Mutating a nanobody against a lipocalin-like protein

The target is a lipocalin-like domain-containing protein from Cytophagales.

Target sequence: MHTKYISGLVLTLFCLMGTTCRQAPEALDPFYDKTWLHAVEEDSAEVEVYRPNTYAFPPSRGRTGFSLSADGTFRLFTIAPTDGLEEHPGRWKKVKDDVLRIRFAAEQPEGFDLQIISLAPDLLKIKKVPTKAP

Starting nanobody, numbered sequentially along the chain: QVQLQESGGGLVQPGGSLRLSCAASGSVSSILAMGWYRQPPGKQREWVATILMSGGATYADSVKGRFAISRDNAKNTVYLQMNDLKPEDTAVYYCNAITFSRQSWGQGTQVTVSS

The predicted pose of the binder on its target:
């Protein structure tokens, strides 16, 4: 009874609370290191809807999207004429509450501000705000 | 780094209410959003609610209309008001913060809804 009190209880608690089965970092991260794909059919007005690439999308040739990393990396995915994704590497930084500024290495594509409208593990709503030319 | 401390859990009867608190400390200027997850007994951890720095809130369908998330920016504290509690709301509730470097998690607070 006592021999499984500490080790057994810890292992049981760990497994029952899902640390090995349910707490994989990527499964619980609601924002970073995901491929967010544009769910264009759910868009409204100026609000764009994104869902993870694990979402059961309707059949399509491909979707635009992006990924953010905590180190400030931003990756934009666009649809190539061959129906594959083209990647455009860039950077992001927070410029004010709920607003991230996106810039790309070759100044192509043009940068933008990303305003987070709502955030859930399987749903990201944003508004893109074009950067004003000086 | 951001440190999170939950409080306010306990035992409550069905139909009752509880208010959870989560105080953030450390590199709080790095926080993008805060929220709550819960882990029911024998089940995987599930999302409950998220609040943006601007106050915009999003809820899981299972709690919408019964739970309300709010924040006090001056205290770097997020609250989860839980009303009309049901036995299925029994879980360990975890506070979460999305930061520039990664997610941060609290140690959890137990909520038990039982007669």
């Amino acid at each position: 009874m006592h021999t499984k009190y500490i080790s057994g209880l810890v292992l049981t608690l760990f497994c029952l609370m899902g640390t090995t089965c349910r707490q994989a970092p990527e499964a619980l991260d609601p924002f970073y290191d995901k491929t967010w794909l544009h769910a264009v059919e759910e868009d409204s007005a100026e609000v764009e809807v994104y869902r993870p690439n694990t979402y059961a999308f309707p059949p399509s040739r491909g979707r635009t999207g992006f990924s953010l990393s905590a180190d400030g990396t931003f990756r934009l995915f666009t649809i190539a004429p061959t129906d594959g994704l083209e990647e455009h590497p860039g950077r992001w930084k927070k410029v004010k509450d709920d607003v991230l500024r996106i810039r790309f290495a070759a100044e192509q594509p043009e940068g933008f501000d990303l305003q987070i409208i709502s955030l859930a593990p399987d749903l990201l709503k944003i508004k893109k705000v074009p950067t004003k030319a000086p | 780094q951001v440190q999170l401390q939950e409080s306010g859990g306990g035992l409550v009867q069905p139909g009752g209410s509880l208010r959870l608190s989560c105080a953030a400390s450390g590199s709080v200027s790095s926080i993008l959003a805060m929220g709550w997850y819960r882990q029911p007994p024998g089940k995987q951890r599930e999302w409950v609610a998220t609040i943006l720095m601007s106050g915009g809130a999003t809820y899981a369908d299972s709690v919408k209309g019964r739970f309300a998330i709010s924040r006090d920016n001056a205290k770097n504290t997020v609250y989860l008001q839980m009303n009309d509690l049901k036995p299925e709301d029994t879980a360990v509730y975890y506070c979460n913060a999305i930061t520039f470097s990664r997610q941060s998690w609290g140690q959890g607070t137990q909520v038990t809804v039982s007669s």

Every structure here is a prediction, and every binding outcome is inferred from those structures rather than measured.

Mutant 1. T50K, S54W and T58Y all fall in the binder's CDR2. S54 hydrogen-bonds to target D98 through both backbone and side chain, while T50 grazes target L119 and T58 grazes S118 to A120. Predicted binding is greatly reduced, and the starting design remains the incumbent. The mutant cannot be placed reliably on the target, so there are no new contacts to read. Three larger side chains may be more than this surface can accommodate.

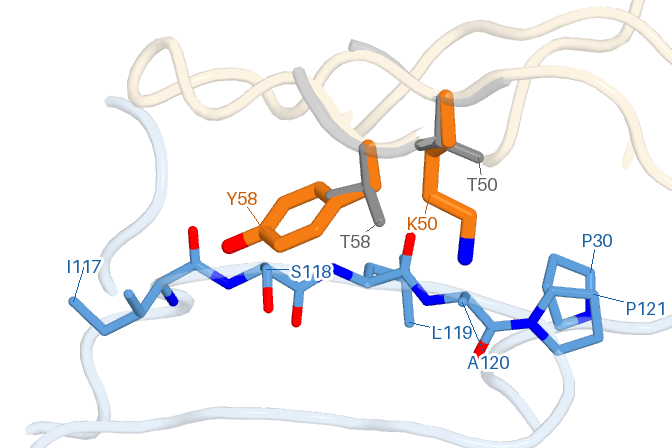
T58Y and T50K overlaid on the earlier pose near target P30 and I117 to P121, with old side chains gray, new ones orange and target residues blue. Only one of the repeated predictions is pictured each time, with dashes for its possible hydrogen bonds; some don't hold up in repeat predictions, and the text doesn't count them.

Mutant 2. S54G removes the CDR2 hydroxyl that hydrogen-bonds to target D98. The mutation is predicted to strengthen binding, and this mutant becomes the incumbent. G54 keeps the backbone bond to D98, and binder framework residue Y37 gains a hydrogen bond to the backbone of target L28. The serine side chain appears dispensable, and glycine's wider range of backbone angles may let the loop settle more comfortably.

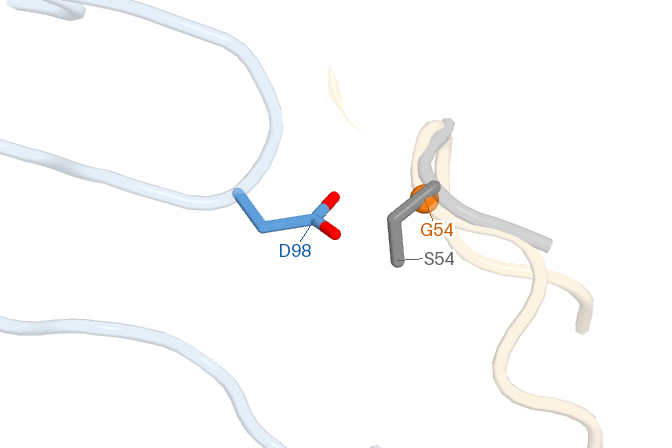
S54G beside target D98.

Mutant 3. L32W in CDR1 joins L52I and T58S in CDR2. L32 rests against target F31, W92 and K94, L52 against I116 and I117, and T58 against S118, with a hydrogen bond to the L119 backbone. The modelled interaction gets much weaker, and the incumbent stays. W32 leaves target W92, reaches I116 and L119, and hydrogen-bonds to Y32. I52 trades target I117 for D98, S58 makes only faint contact, and binder M53 and G54 lose their backbone bonds to D98. The reshaped side chains may displace CDR2, though none can be blamed individually.

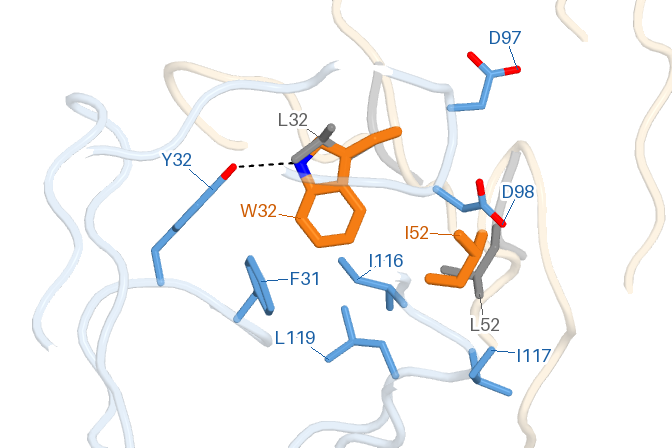
L32W and L52I among target F31, Y32, D98, I116, I117 and L119.

Mutant 4. L32I and L52E alter the same two leucines, which meet the target around W92 and I116 respectively, while S101R replaces a CDR3 serine that brushes target A70. The combination is computed to be highly unfavorable and is dropped. No trustworthy bound arrangement emerges. One plausible cost is putting glutamate against two target isoleucines and near the acidic D98, but the other mutations could also contribute.

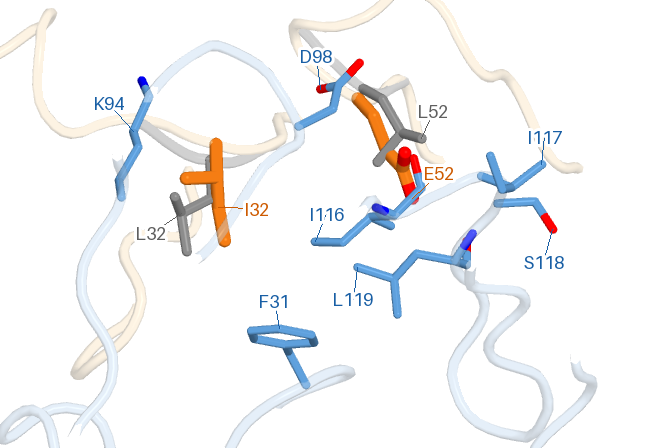
L32I and L52E overlaid on the earlier pose, with target F31, K94, D98 and I116 to L119.

Mutant 5. S101D and R102G change neighboring CDR3 residues that each only skim target A70. Predicted binding is improved, and both mutations join S54G in the incumbent. D101 and G102 make only glancing contact with target Y32 and A70, so contacts do not explain the gain. A more flexible turn or a more negative loop might be responsible.

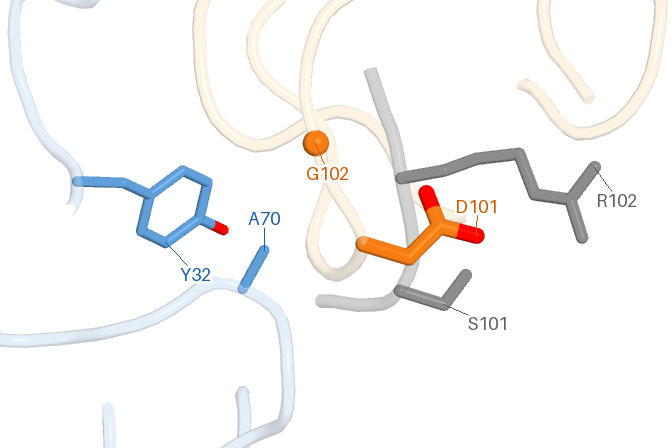
S101D and R102G near target Y32 and A70.

Mutant 6. M53P in CDR2 is combined with G102S and Q103E in CDR3. M53 lies against target D97 and bonds to D98 through its backbone, G102 skims Y32 and A70, and Q103 both contacts and hydrogen-bonds to D29. The set is predicted to be strongly deleterious and is not kept. P53 retains target D97 but loses the D98 bond, as expected of a residue with no backbone NH. E103 leaves target D29, perhaps through charge repulsion. Binder F100 gains a backbone bond to target Y32, while binder I98 loses contact with P30.

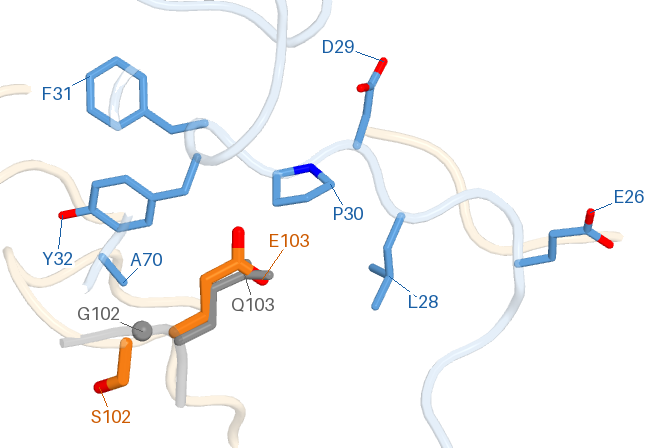
Q103E and G102S beside target L28 to Y32 and A70.

Mutant 7. G102D adds an acidic side chain where CDR3 lightly touches target Y32 and A70. This single mutation is predicted to weaken binding greatly, so glycine stays. D102 makes the same faint contacts, which leaves the loss unexplained. The turn may need glycine's flexibility, and a second negative charge next to binder D101 could add to the cost.

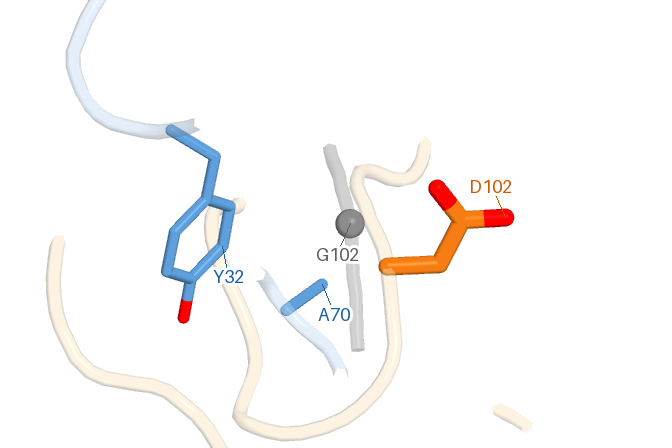
G102D near target Y32 and A70.

Mutant 8. L52F enlarges the CDR2 leucine on target I116 and I117, and F100E replaces the CDR3 ring that leans on target W92. Predicted binding is sharply reduced, and neither mutation is retained. F52 contacts target D98 and I116 but not I117, and binder M53 and G54 lose their backbone bonds to D98. E100 still meets target W92 and also reaches K94. Crowding of CDR2 and the loss of an aromatic pairing are both reasonable explanations.

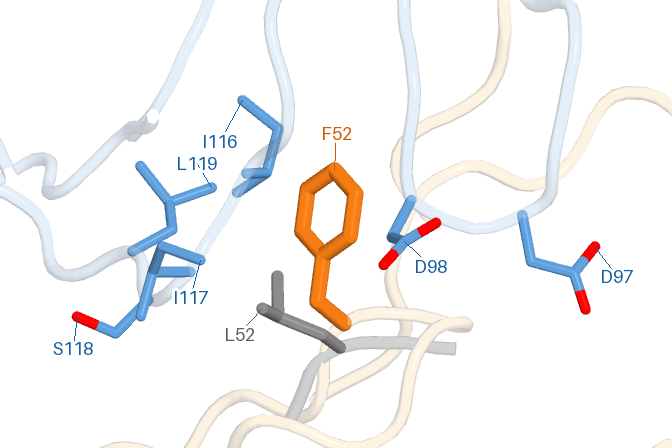
L52F among target D97, D98 and I116 to L119.

Mutant 9. T50I in CDR2 comes with T99S and Q103Y in CDR3. T50 grazes target L119, T99 bonds through its backbone to Y32, and Q103 contacts and hydrogen-bonds to D29. The modelled interaction gets stronger, and all three enter the incumbent. I50 now fits against target P30 and L119, and S99 preserves the backbone bond. Y103 lies across target D29, P30 and Y32 and hydrogen-bonds to the backbone of F31 and Y32, while binder T58 gives up its contact with S118. The added nonpolar contact at positions 50 and 103 probably helps, although no mutation is tested alone.

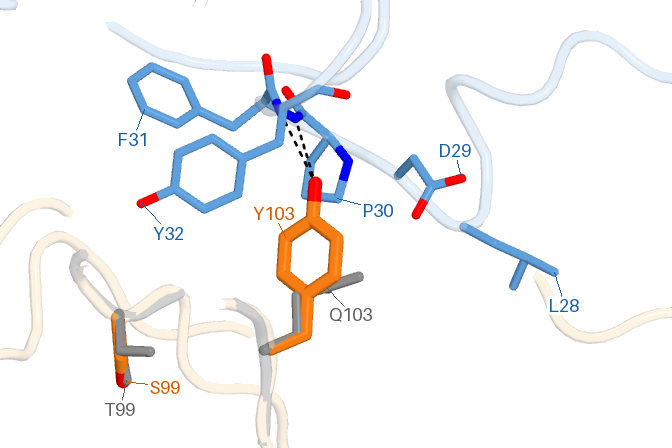
Q103Y and T99S beside target L28 to Y32, with the old binder overlaid on the new pose.

Mutant 10. S29I changes a CDR1 residue whose backbone hydrogen-bonds to target K94. The mutation is predicted to be roughly neutral, and the incumbent keeps its serine. I29 makes the same bond. Because the interaction runs through the main chain, the side chain probably matters little here.

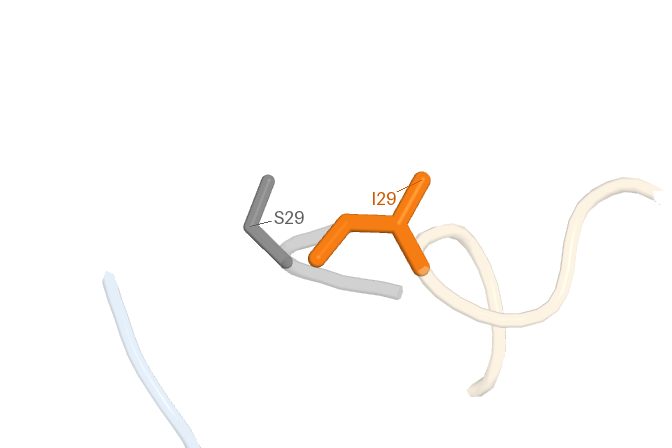
S29I, with no target residue close enough to be drawn.

Mutant 11. S29D in CDR1 accompanies L52I and T58L in CDR2. S29 has its backbone bond to target K94, L52 sits on I116 and I117, and T58 contacts L119 and A120 while hydrogen-bonding to the L119 backbone. Together they are computed to be very unfavorable, and the incumbent stands. Binder D29 keeps its bond, but I52 loses target I117, and L58, lacking a hydroxyl, merely rests on S118 and L119. The nanobody shifts: its F100 reaches target K93, its I50 leaves P30, and its M53 and G54 release D98. This pattern suggests that the trouble lies in CDR2.

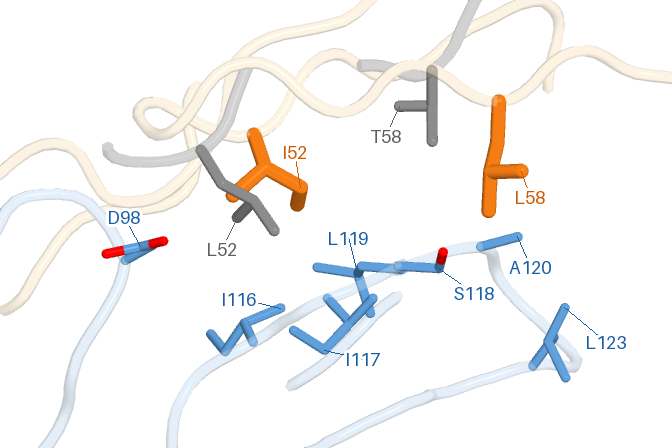
L52I and T58L along target I116 to A120, with D98 and L123.

Mutant 12. G102L puts a hydrophobic side chain at the CDR3 position that skims target Y32 and A70. Predicted binding is reduced, and the mutation is set aside. L102 brushes only A70, while binder L52 gains contact with target L119, so the contacts offer no clear cause. With both aspartate and leucine computed to be unfavorable on their own, a preference for glycine in the loop's geometry seems likely.

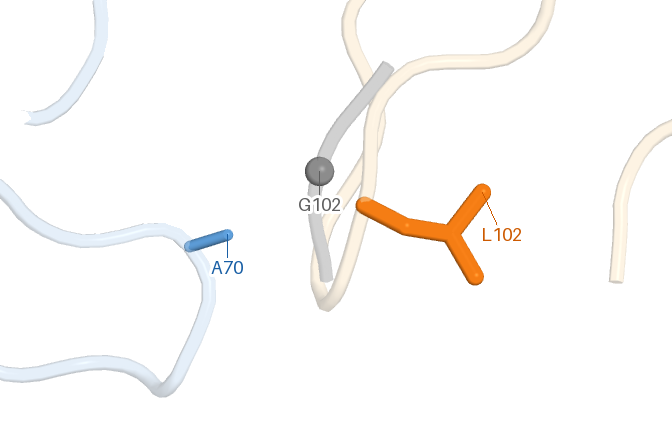
G102L near target A70, with the old binder overlaid on the new pose.

Mutant 13. M53P in CDR2 is paired with two CDR3 reversions, D101S and Y103Q. M53 contacts target D97 and bonds to D98, D101 grazes A70, and Y103 engages the stretch from D29 to Y32. These mutations are predicted to weaken binding greatly and are discarded. Q103 touches only target D29, S101 still grazes A70, and neither P53 nor binder G54 bonds to D98. Binder W105 gains contact with target L28, but that apparently cannot offset losses at two separate patches.

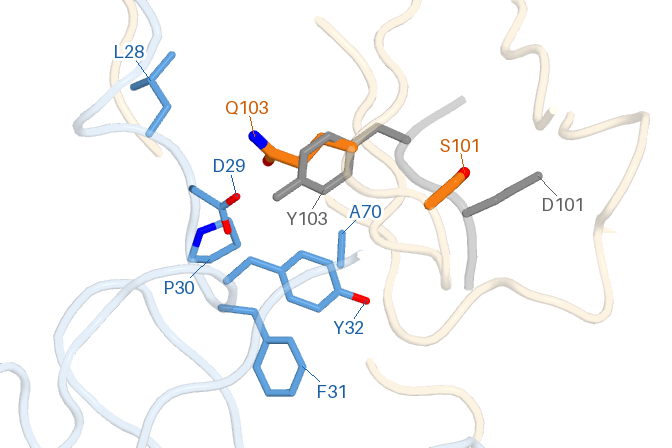
Y103Q and D101S beside target L28 to Y32 and A70.

Mutant 14. L32F enlarges the CDR1 leucine that meets target F31, W92 and K94. T58E replaces the CDR2 threonine that contacts target L119 and A120 and bonds to the L119 backbone. The modelled interaction becomes far weaker, leaving the incumbent in place. F32 keeps target F31 but exchanges W92 and K94 for I116, and E58 hydrogen-bonds to S118 instead of L119. Binder I50 loses target L119, and M53 loses D97 and D98. As with tryptophan, a ring at position 32 may fit poorly and disturb CDR2, though its effect is not isolated.

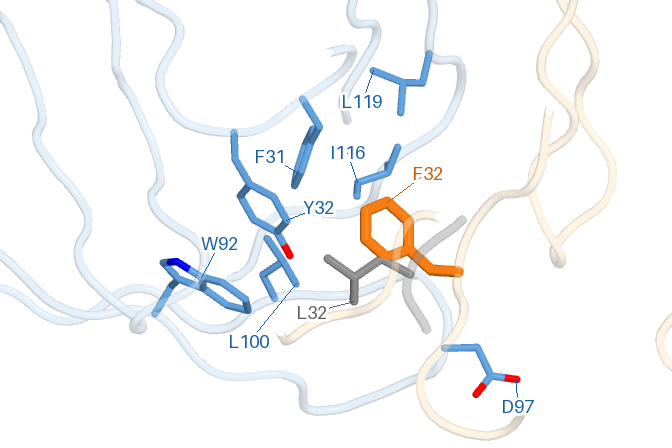
L32F among target F31, Y32, W92, D97, I116 and L119.

Mutant 15. L32S in CDR1 is combined with F100I and Y103M in CDR3. L32 contacts target F31, W92 and K94, F100 leans on W92 and bonds through its backbone to Y32, and Y103 covers D29 to Y32. The trio is predicted to be severely deleterious and goes no further. The mutant has no dependable placement on the target, so its contacts are unknown. Removing two aromatic rings and shrinking a leucine probably strips away too much nonpolar surface.

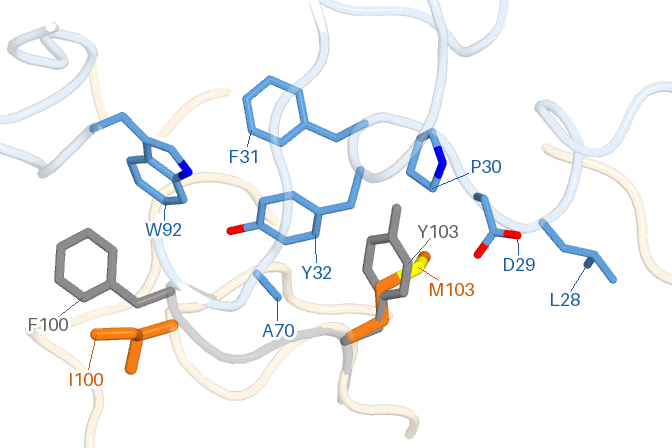
Y103M and F100I overlaid on the earlier pose, with target L28 to Y32, A70 and W92.

Mutant 16. L52T puts a smaller, polar residue where CDR2 meets target I116 and I117, and G102L again replaces the CDR3 glycine near Y32 and A70. The pair is computed to be unfavorable, so the incumbent is retained. T52 contacts target I116 and S118 and hydrogen-bonds to the I117 backbone, but binder M53 and G54 lose their bonds to D98. L102 only grazes target A70. Since G102L alone also reduces predicted binding, the threonine's own effect is uncertain.

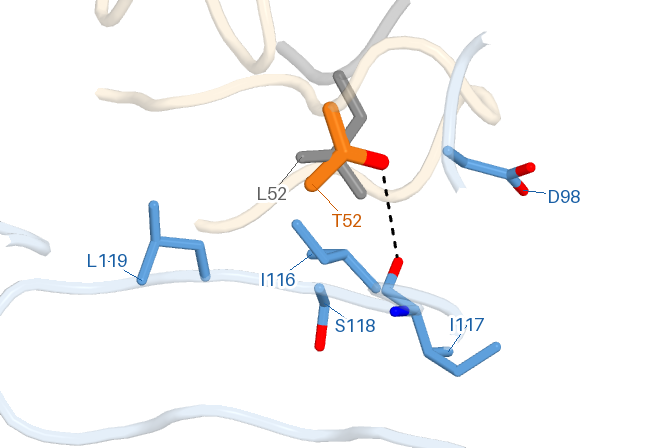
L52T beside target D98 and I116 to L119.

Mutant 17. F100Y adds a hydroxyl to the CDR3 residue that rests on target W92 and bonds through its backbone to Y32. Predicted binding is essentially unchanged, and the incumbent keeps phenylalanine. Y100 makes only light contact with target Y32, A70, W92 and K94. The contacts do not explain why this looser fit is tolerated, though the exact placement of the ring may not be critical.

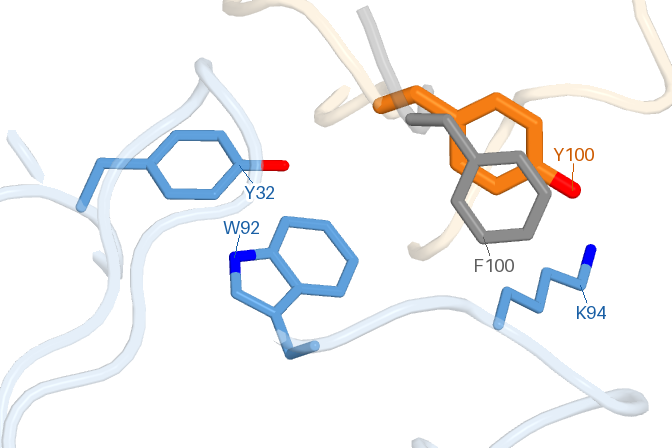
F100Y near target Y32, W92 and K94.

The best design overall is mutant 9, which carries T50I, S54G, T99S, S101D, R102G and Q103Y. Its predicted binding is greatly improved over the starting nanobody, and its interface is modelled with confidence.

Final sequence: QVQLQESGGGLVQPGGSLRLSCAASGSVSSILAMGWYRQPPGKQREWVAIILMGGGATYADSVKGRFAISRDNAKNTVYLQMNDLKPEDTAVYYCNAISFDGYSWGQGTQVTVSS

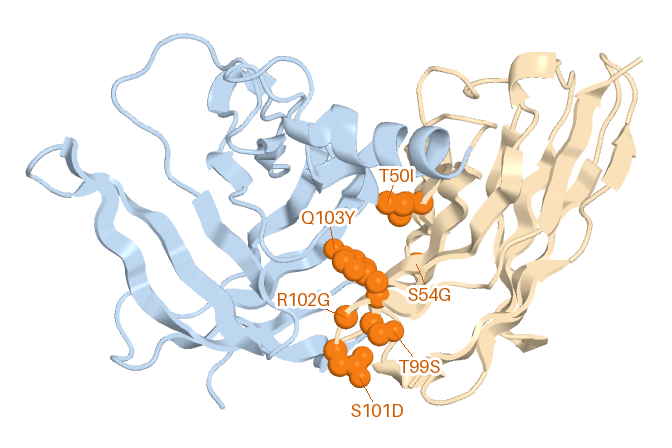
The whole final complex, with the target pale blue, the binder pale orange and the side chains that differ from the start as orange spheres.

The predictions favor a binder that covers the target's D29 to Y32 loop with nonpolar side chains and hydrogen bonds. Binder I98 and Y103 supply much of that cover, with tyrosine also bonding to the target backbone, while the backbones of binder positions 99 and 100 bond to Y32. Isoleucine at binder position 50 bridges target P30 and L119. Around target W92, the models favor leucine at binder position 32 and accept either phenylalanine or tyrosine at 100. Binder positions 29 and 31 hold target K94 through their backbones, and 29 tolerates serine or isoleucine.

Along the target's I116 to A120 strand, the favored design has leucine at binder position 52 and threonine at 58, with M53 and G54 presenting their backbones to target D98. The binder's framework completes the interface, with W47 on target A120 and P121, and Y37 and R45 on L28. Glycine at binder positions 54 and 102 has the most direct support, since single mutations favor it over serine at the first and over aspartate or leucine at the second.

The predictions argue against adding a side chain at binder position 102, and against changes that cost CDR2 its backbone bonds to target D98. They also disfavor mutants with aromatic rings at binder position 32 or 52, proline at 53, or glutamate at 52, 58, 100 or 103, although each of these warnings rests on mutations made in combination.